# Shaping a nanobody against a MazF family toxin

A tyrosine sits beside an arginine on a loop of the target, a MazF family toxin from a toxin-antitoxin system. Nearby strands and helices mix hydrophobic and positively charged side chains.

Target sequence: MADFNRYDILVGRVEYADGSGAKNRPAMVIRFDDEIIKVLRITSQYEGKSAAIQQQYFEITDWFKAGLKKPSWIDTVRYYELNKAQIKFTIIGKLSQRDIERFKIFIRERLEQ

Starting nanobody: EVKLVESGGGLVQPGGSLRLSCAASGFTISNYMMAWYRQTPGKQRDLVADIQNFDATNYGDSVKGRFTISRDNTKNTVYLQMNSLKPEDTAVYYCTAERLLLIMFTPNYQSWGQGTQVTVSS

This is the structural model for those sequences.
Amino acid sequence: MADFNRYDILVGRVEYADGSGAKNRPAMVIRFDDEIIKVLRITSQYEGKSAAIQQQYFEITDWFKAGLKKPSWIDTVRYYELNKAQIKFTIIGKLSQRDIERFKIFIRERLEQ
Amino acid sequence: EVKLVESGGGLVQPGGSLRLSCAASGFTISNYMMAWYRQTPGKQRDLVADIQNFDATNYGDSVKGRFTISRDNTKNTVYLQMNSLKPEDTAVYYCTAERLLLIMFTPNYQSWGQGTQVTVSS
Repeated sequence: MADFNRYDILVGRVEYADGSGAKNRPAMVIRFDDEIIKVLRITSQYEGKSAAIQQQYFEITDWFKAGLKKPSWIDTVRYYELNKAQIKFTIIGKLSQRDIERFKIFIRERLEQ
Repeated sequence: EVKLVESGGGLVQPGGSLRLSCAASGFTISNYMMAWYRQTPGKQRDLVADIQNFDATNYGDSVKGRFTISRDNTKNTVYLQMNSLKPEDTAVYYCTAERLLLIMFTPNYQSWGQGTQVTVSS
């Protein structure tokens, strides 16, 4: 089994446990247990989104160090569940420490809203 | 404290309909991701449907087109309208509440109701 941690960046063909389709798209691990991994999707599609959606996109400053090939955002509109037994993925990197701290602040500011 | 109470389950024939309700107290559902899961004995829970900010919804493949999740923030209640029910929909249905900060930082990030039984049989 893959040995992954929170803030790891995954890419691969996966069948999401919530029934959404599988794609070769990057996602960041936010939590896991024995059976399920919870992830947030990563996208490079920022400019075409509404202002309300853009406010929920977190810009990854160190995207290259994280293993991503272009400027990318973490989509916090919703999370996805992946079933560990059905996952076929590659760990391509991890969010940088400064981006982890920025992400934690971003999430906390939204709750205090 | 935080509490979720499901209702509306029961016995129904194939092709029938049921509407489940999940009444929340101790918090305001408007800022939470609310979801319905179902579980049959001896199996892992399955996500049935969820609803979050901007009323964005998501459905499991086996229920798309038949089930509709909705919420009424003034009644602090989430609903699951289940149409065209099949024997394989038989399960205990649980309402859950969570949000991203809790997922990130707390061990018990999900709140769960006690469940309501749905049985679909001829």

All structures and binding effects here are computed, not measured. Numbering is sequential along each chain and follows no antibody scheme. Each mutant is made from the working design, the best so far, and compared with it.

## The tyrosine loop and neighbouring strands

The first mutation is Arg99→Asn, in the binder's CDR3. The starting design has no reliable pose, so the arginine's contacts are unknown. The mutation yields a far tighter predicted binder, which becomes the working design. Asn99 only grazes target Tyr79, so the benefit may come from removing a long, positive side chain near a basic surface.

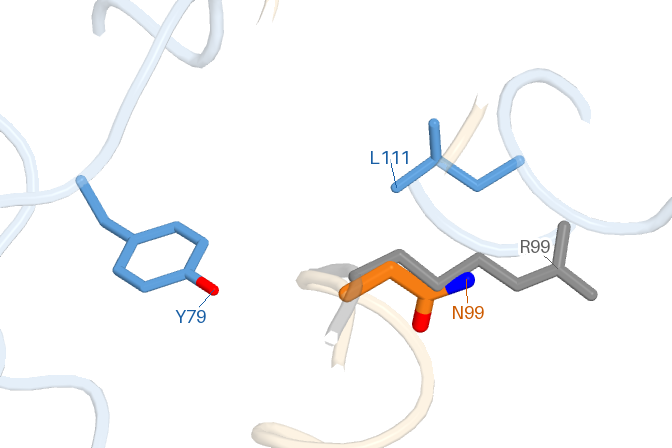
Arg99→Asn is shown with the old side chain in gray, the new one in orange, and target Tyr79 and Leu111 in blue. Dashes in these pictures mark polar contacts in a single prediction; the text counts only contacts that most of the models share.

In Asn53→Met + Tyr109→Asp, the old asparagine touches target Val77 and hydrogen-bonds to its backbone, while the tyrosine rests on target Arg31 and Lys38. The pair's predicted affinity trails the working design's by a wide margin. No dependable pose remains, and either mutation could be responsible.

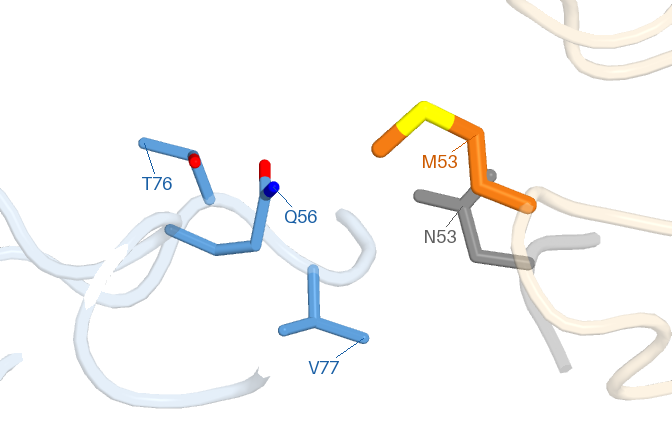
Asn53→Met is shown with target Gln56, Thr76 and Val77.

Tyr109→Phe removes only the hydroxyl from the ring lying against target Arg31 and Lys38. The computed verdict is greatly reduced binding, with no settled pose. The hydroxyl appears to matter, though the contacts do not show why.

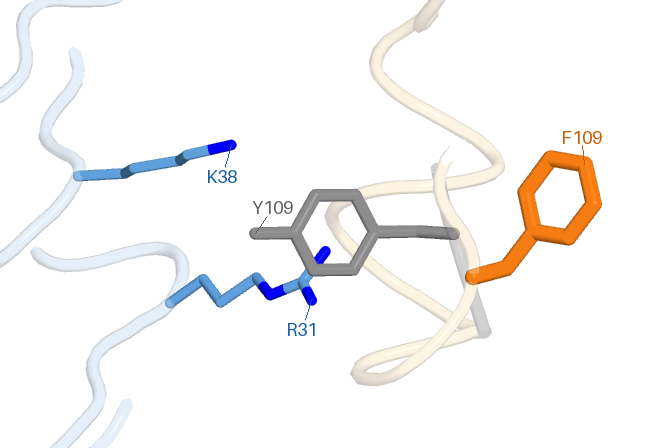
Tyr109→Phe is shown with target Arg31 and Lys38.

## Where CDR2 meets the target

Phe54→Leu replaces a ring that leans on target Ile53 and Val77. It deserves a look because it improves predicted binding, and it is carried forward. Leu54 meets target Ala52, Ile53 and Gln56. Binder Asn53 gains hydrogen bonds to the backbone of target Thr76 and Val77, and binder Met104 reaches target Arg6, although CDR3 gives up contacts with target Lys38 and Arg108. Leucine's compact shape may let CDR2 sit closer.

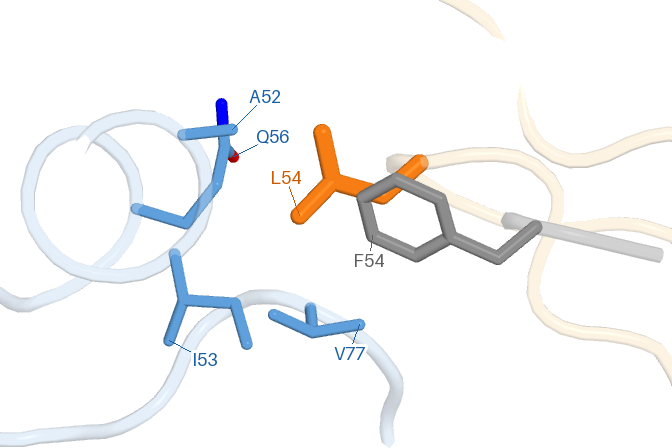
Phe54→Leu is shown with target Ala52, Ile53, Gln56 and Val77.

Gln52→Phe alters a residue that lies against target Arg78 and Tyr79 and hydrogen-bonds to the latter's backbone. It yields a looser binder in the model. The ring touches both residues but cannot make that bond, and binder Asn53 loses contacts with target Thr76 and Val77. New polar contacts with target Gln56 and Lys38 apparently do not compensate.

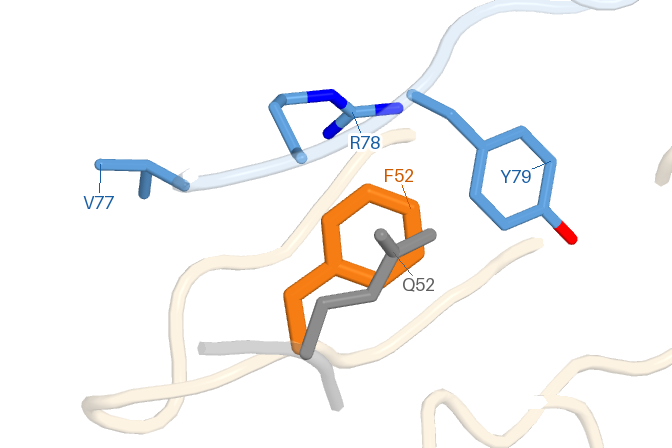
Gln52→Phe is shown with target Val77, Arg78 and Tyr79.

Leu54→Met changes the side chain nestled against target Ala52, Ile53 and Gln56. Its expected affinity falls below the working design's. Methionine keeps those partners, but CDR3 trades contacts with target Arg6 and Ile30 for others with Lys38 and Tyr79. The branched, less flexible leucine may position the binder better.

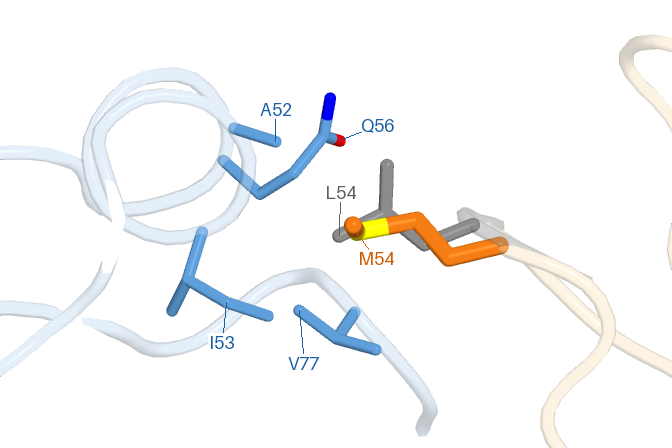
Leu54→Met is shown with target Ala52, Ile53, Gln56 and Val77.

## The hydrophobic surface under CDR3 and its borders

Leu100→Asp puts a charge where leucine contacts target Leu40, Thr76 and Ile107. The predicted verdict is much weaker binding. No trustworthy pose emerges, probably because burying a carboxylate among largely nonpolar groups is costly.

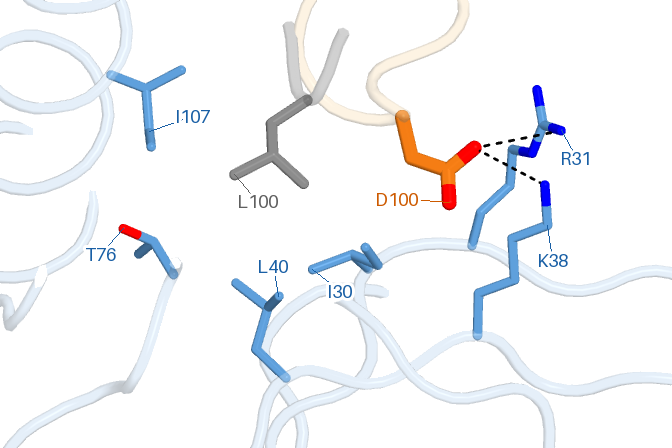
Leu100→Asp is shown with target residues including Leu40, Thr76 and Ile107.

In Ala56→Ile + Met104→Glu, the alanine only brushes target Val77. The methionine lies among target Arg6, Tyr7, Ile30 and Phe103, with its backbone hydrogen-bonded to Arg6. The pair is notable for severely impairing predicted binding, leaving no clear pose. A charge in methionine's mostly hydrophobic niche is a plausible cause, but added bulk at position 56 may contribute.

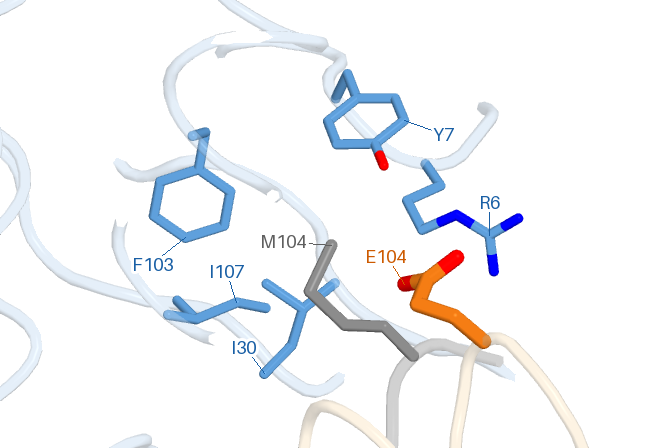
Met104→Glu, laid onto the earlier design's pose, is shown with target Arg6, Tyr7, Ile30 and Phe103.

Gln52→Val + Asn99→Gln changes both the glutamine bonded to the backbone of target Tyr79 and the asparagine now resting on target Leu111. Together they yield a far looser predicted binder. The pose shifts: Gln99 still reaches Leu111, but Val52 scarcely meets target Val77 and Arg78, and binder Asn53 loses its hold on that loop. Disruption of CDR2 is a likely cause, though neither mutation is tested alone.

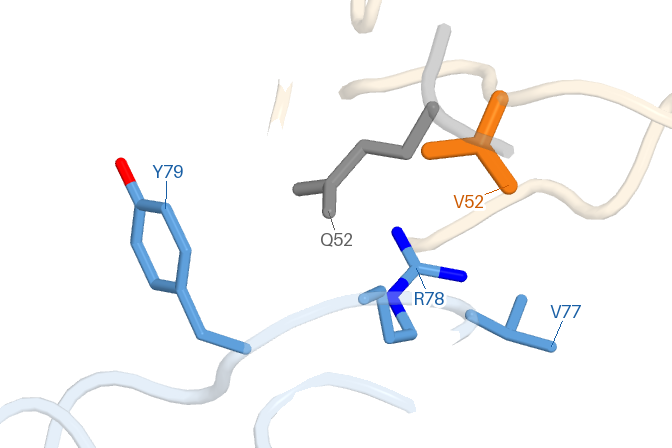
Gln52→Val is shown with target Val77, Arg78 and Tyr79.

Glu98→Leu removes a carboxylate from a residue that touches and hydrogen-bonds to target Tyr79. The modelled affinity falls far short of the working design's. Leucine hardly reaches the tyrosine, suggesting that this spot needs a polar partner.

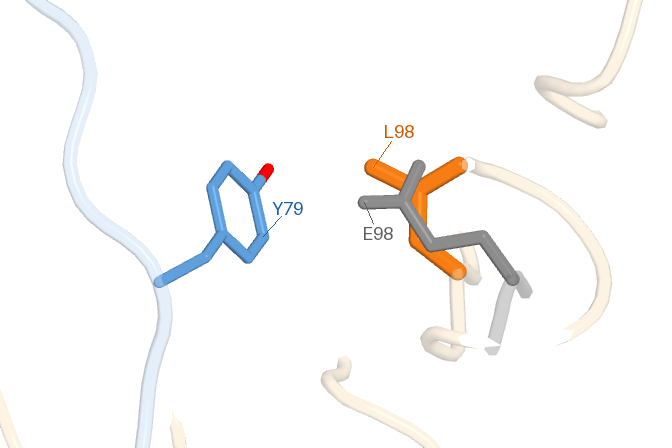
Glu98→Leu is shown with target Tyr79.

Leu101→Trp enlarges a side chain that sits on target Ile107 and Leu111. The computed verdict is improved binding, and Trp101 joins the working design. It keeps both contacts and adds target Lys104 and Arg108. The broad indole probably covers more of this helix, including the hydrocarbon stems of its basic residues.

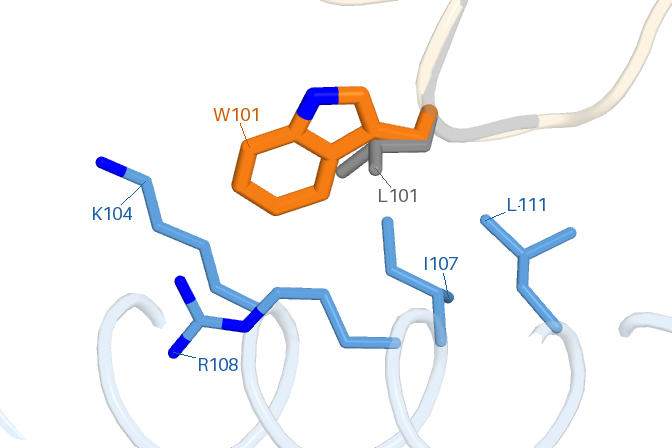
Leu101→Trp is shown with target Lys104, Ile107, Arg108 and Leu111.

## Across the loop, strands and helix

Gln52→Trp brings the same ring to the position where glutamine meets target Arg78 and bonds to the backbone of Tyr79. It yields a much looser binder in the prediction. Tryptophan touches both residues, but that bond disappears, as do contacts from binder Asn53 to target Thr76 and Val77. As with phenylalanine, bulk seems a poor substitute for a well-placed amide.

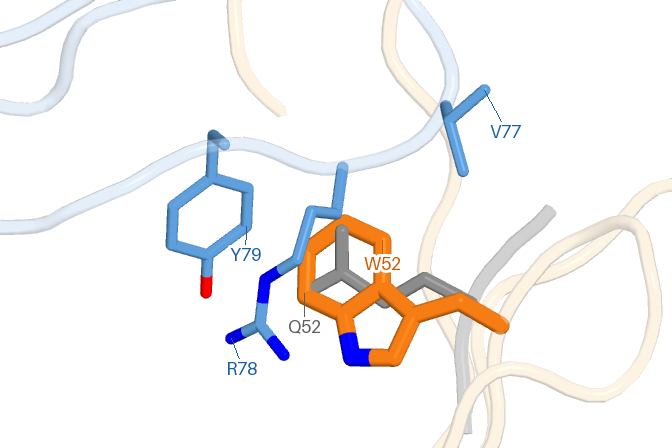
Gln52→Trp is shown with target Val77, Arg78 and Tyr79.

Tyr109→Trp widens the ring that rests on target Arg31 and Lys38. Its predicted affinity trails that of the working design. Trp109 finds no lasting contact, and the backbone of binder Thr106 loses its hydrogen bond to Arg31. Taken with the phenylalanine mutant, this suggests that both tyrosine's size and its hydroxyl suit the position.

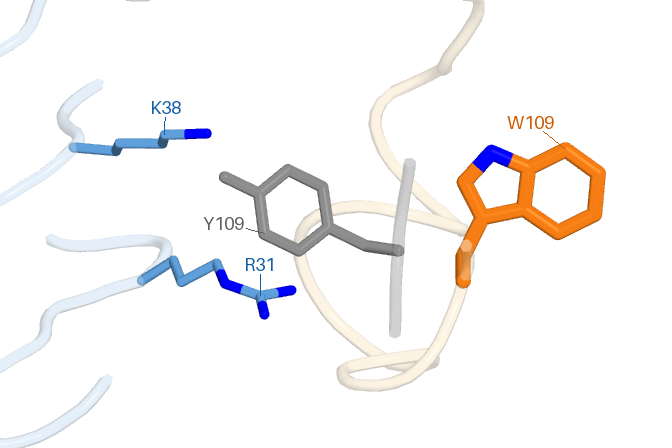
Tyr109→Trp is shown with target Arg31 and Lys38.

Asn53→Leu + Trp101→Glu replaces an asparagine bonded to the backbone of target Thr76 and Val77, plus the indole spanning the target helix from Lys104 to Leu111. The mutant merits attention because it sharply weakens computed binding. Leu53 keeps the backbone pairing with Val77 but loses the Thr76 bond, and Glu101 touches only Leu111. Either loss could matter, and Glu101 forms no salt bridge with the basic helix in return.

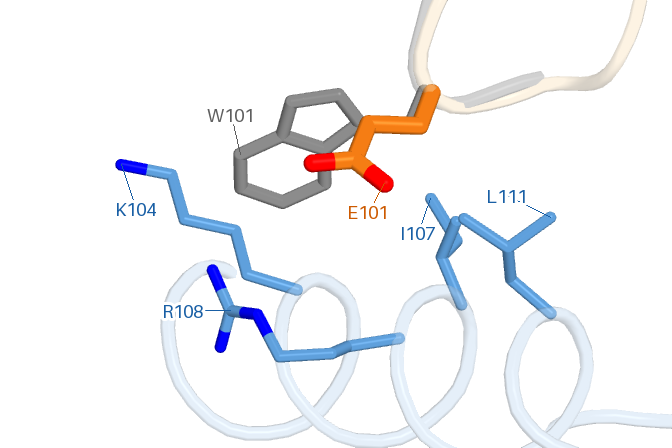
Trp101→Glu is shown with target Lys104, Ile107, Arg108 and Leu111.

Pro107→Asp changes a residue whose backbone hydrogen-bonds to target Arg31. It yields a binder predicted to be roughly equivalent to the working design, so proline stays. Aspartate keeps the bond, probably because it does not depend on the side chain.

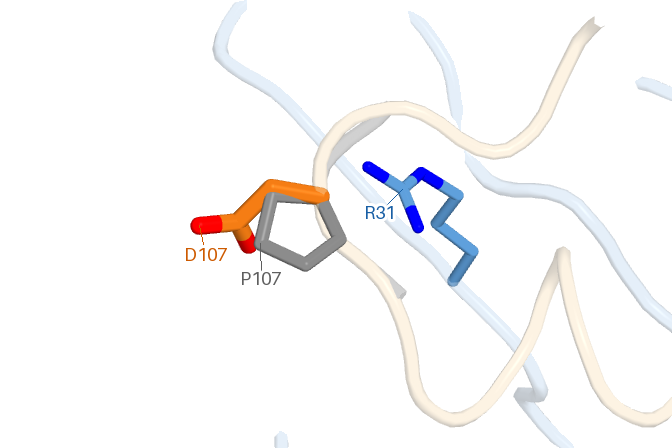
Pro107→Asp is shown with target Arg31.

Asp50→Leu replaces the binder's salt-bridge partner for target Arg78. The expected affinity lies far below the working design's. Leu50 touches target Tyr79 instead, and binder Tyr109 swaps packing against target Lys38 for a hydrogen bond. These contacts apparently cannot replace the charge pair.

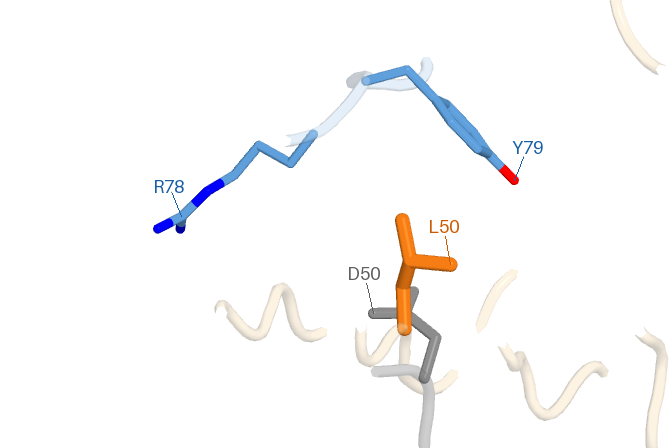
Asp50→Leu is shown with target Arg78 and Tyr79.

In Asn99→Met + Phe105→Leu, the asparagine contacts target Leu111, and the phenylalanine lies against target Arg6 and Lys104. The modelled verdict is greatly reduced binding. With no reliable pose to inspect, the loss cannot be assigned to either the amide or the ring.

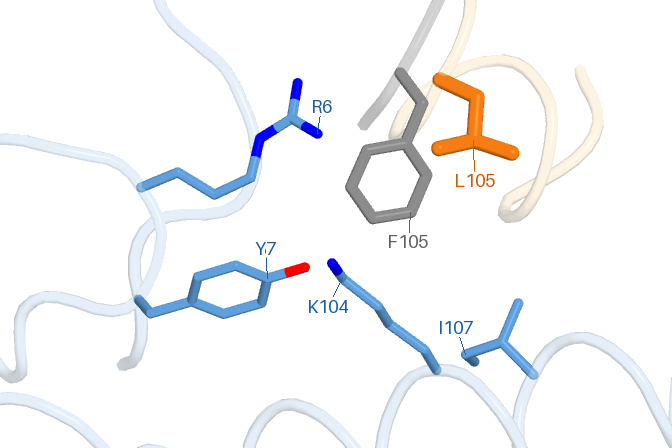
Phe105→Leu is shown with target Arg6, Tyr7, Lys104 and Ile107.

In Met33→Phe + Ala56→Ser, the CDR1 methionine rests on target Tyr79, and the alanine skims target Val77 and Arg78. The pair is worth a look because it improves predicted binding, and both mutations are kept. Phe33 stays against Tyr79, while Ser56 hydrogen-bonds to Arg78 through its backbone and side chain. Binder Asn53 gains packing and a hydrogen bond with target Gln56, although binder Tyr109 leaves target Lys38. Aromatic packing, the new bonds or both may explain the gain.

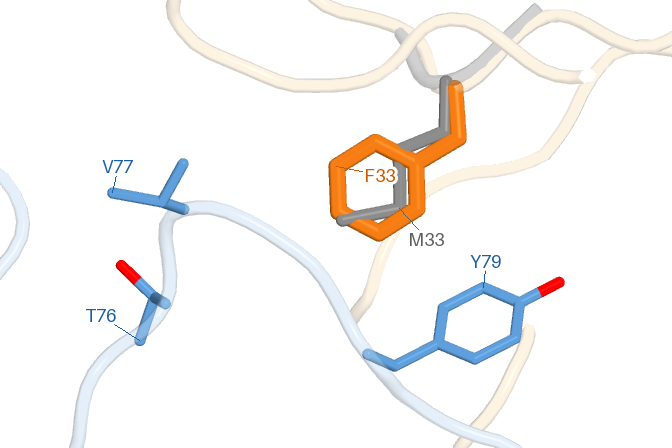
Met33→Phe is shown with target Thr76, Val77 and Tyr79.

## The whole interface

The best design carries Met33→Phe + Phe54→Leu + Ala56→Ser + Arg99→Asn + Leu101→Trp. Its interface is modelled with confidence, and it is predicted to bind far better than the start.

Final sequence: EVKLVESGGGLVQPGGSLRLSCAASGFTISNYFMAWYRQTPGKQRDLVADIQNLDSTNYGDSVKGRFTISRDNTKNTVYLQMNSLKPEDTAVYYCTAENLWLIMFTPNYQSWGQGTQVTVSS

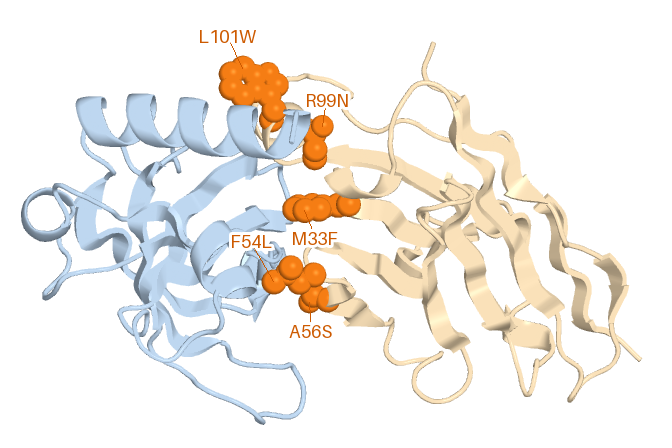
The final complex is shown with the target in pale blue, the binder in pale orange, and side chains that differ from the start as orange spheres.

Along the target loop from Thr76 to Tyr79, the predictions favor precise polar partners on the binder: Asp50 for the salt bridge, Gln52 and Asn53 for bonds to the target's backbone, and Glu98 for the tyrosine. A compact Leu54 suits the adjoining helix, and Phe33 and Ser56 are favored as a pair.

In CDR3, they favor a hydrophobic Leu100, a broad aromatic Trp101, a small neutral Asn99 and tyrosine at 109. Binder Met104 and Phe105 cover the surface around target Arg6, though neither is tested alone. Binder Ile103 and Thr106 hold target Arg31 through their backbones, while position 107 tolerates aspartate.

The predictions argue against replacing the loop's polar partners with hydrophobic side chains, and against putting acids into CDR3's hydrophobic contacts, however basic the surrounding target surface looks.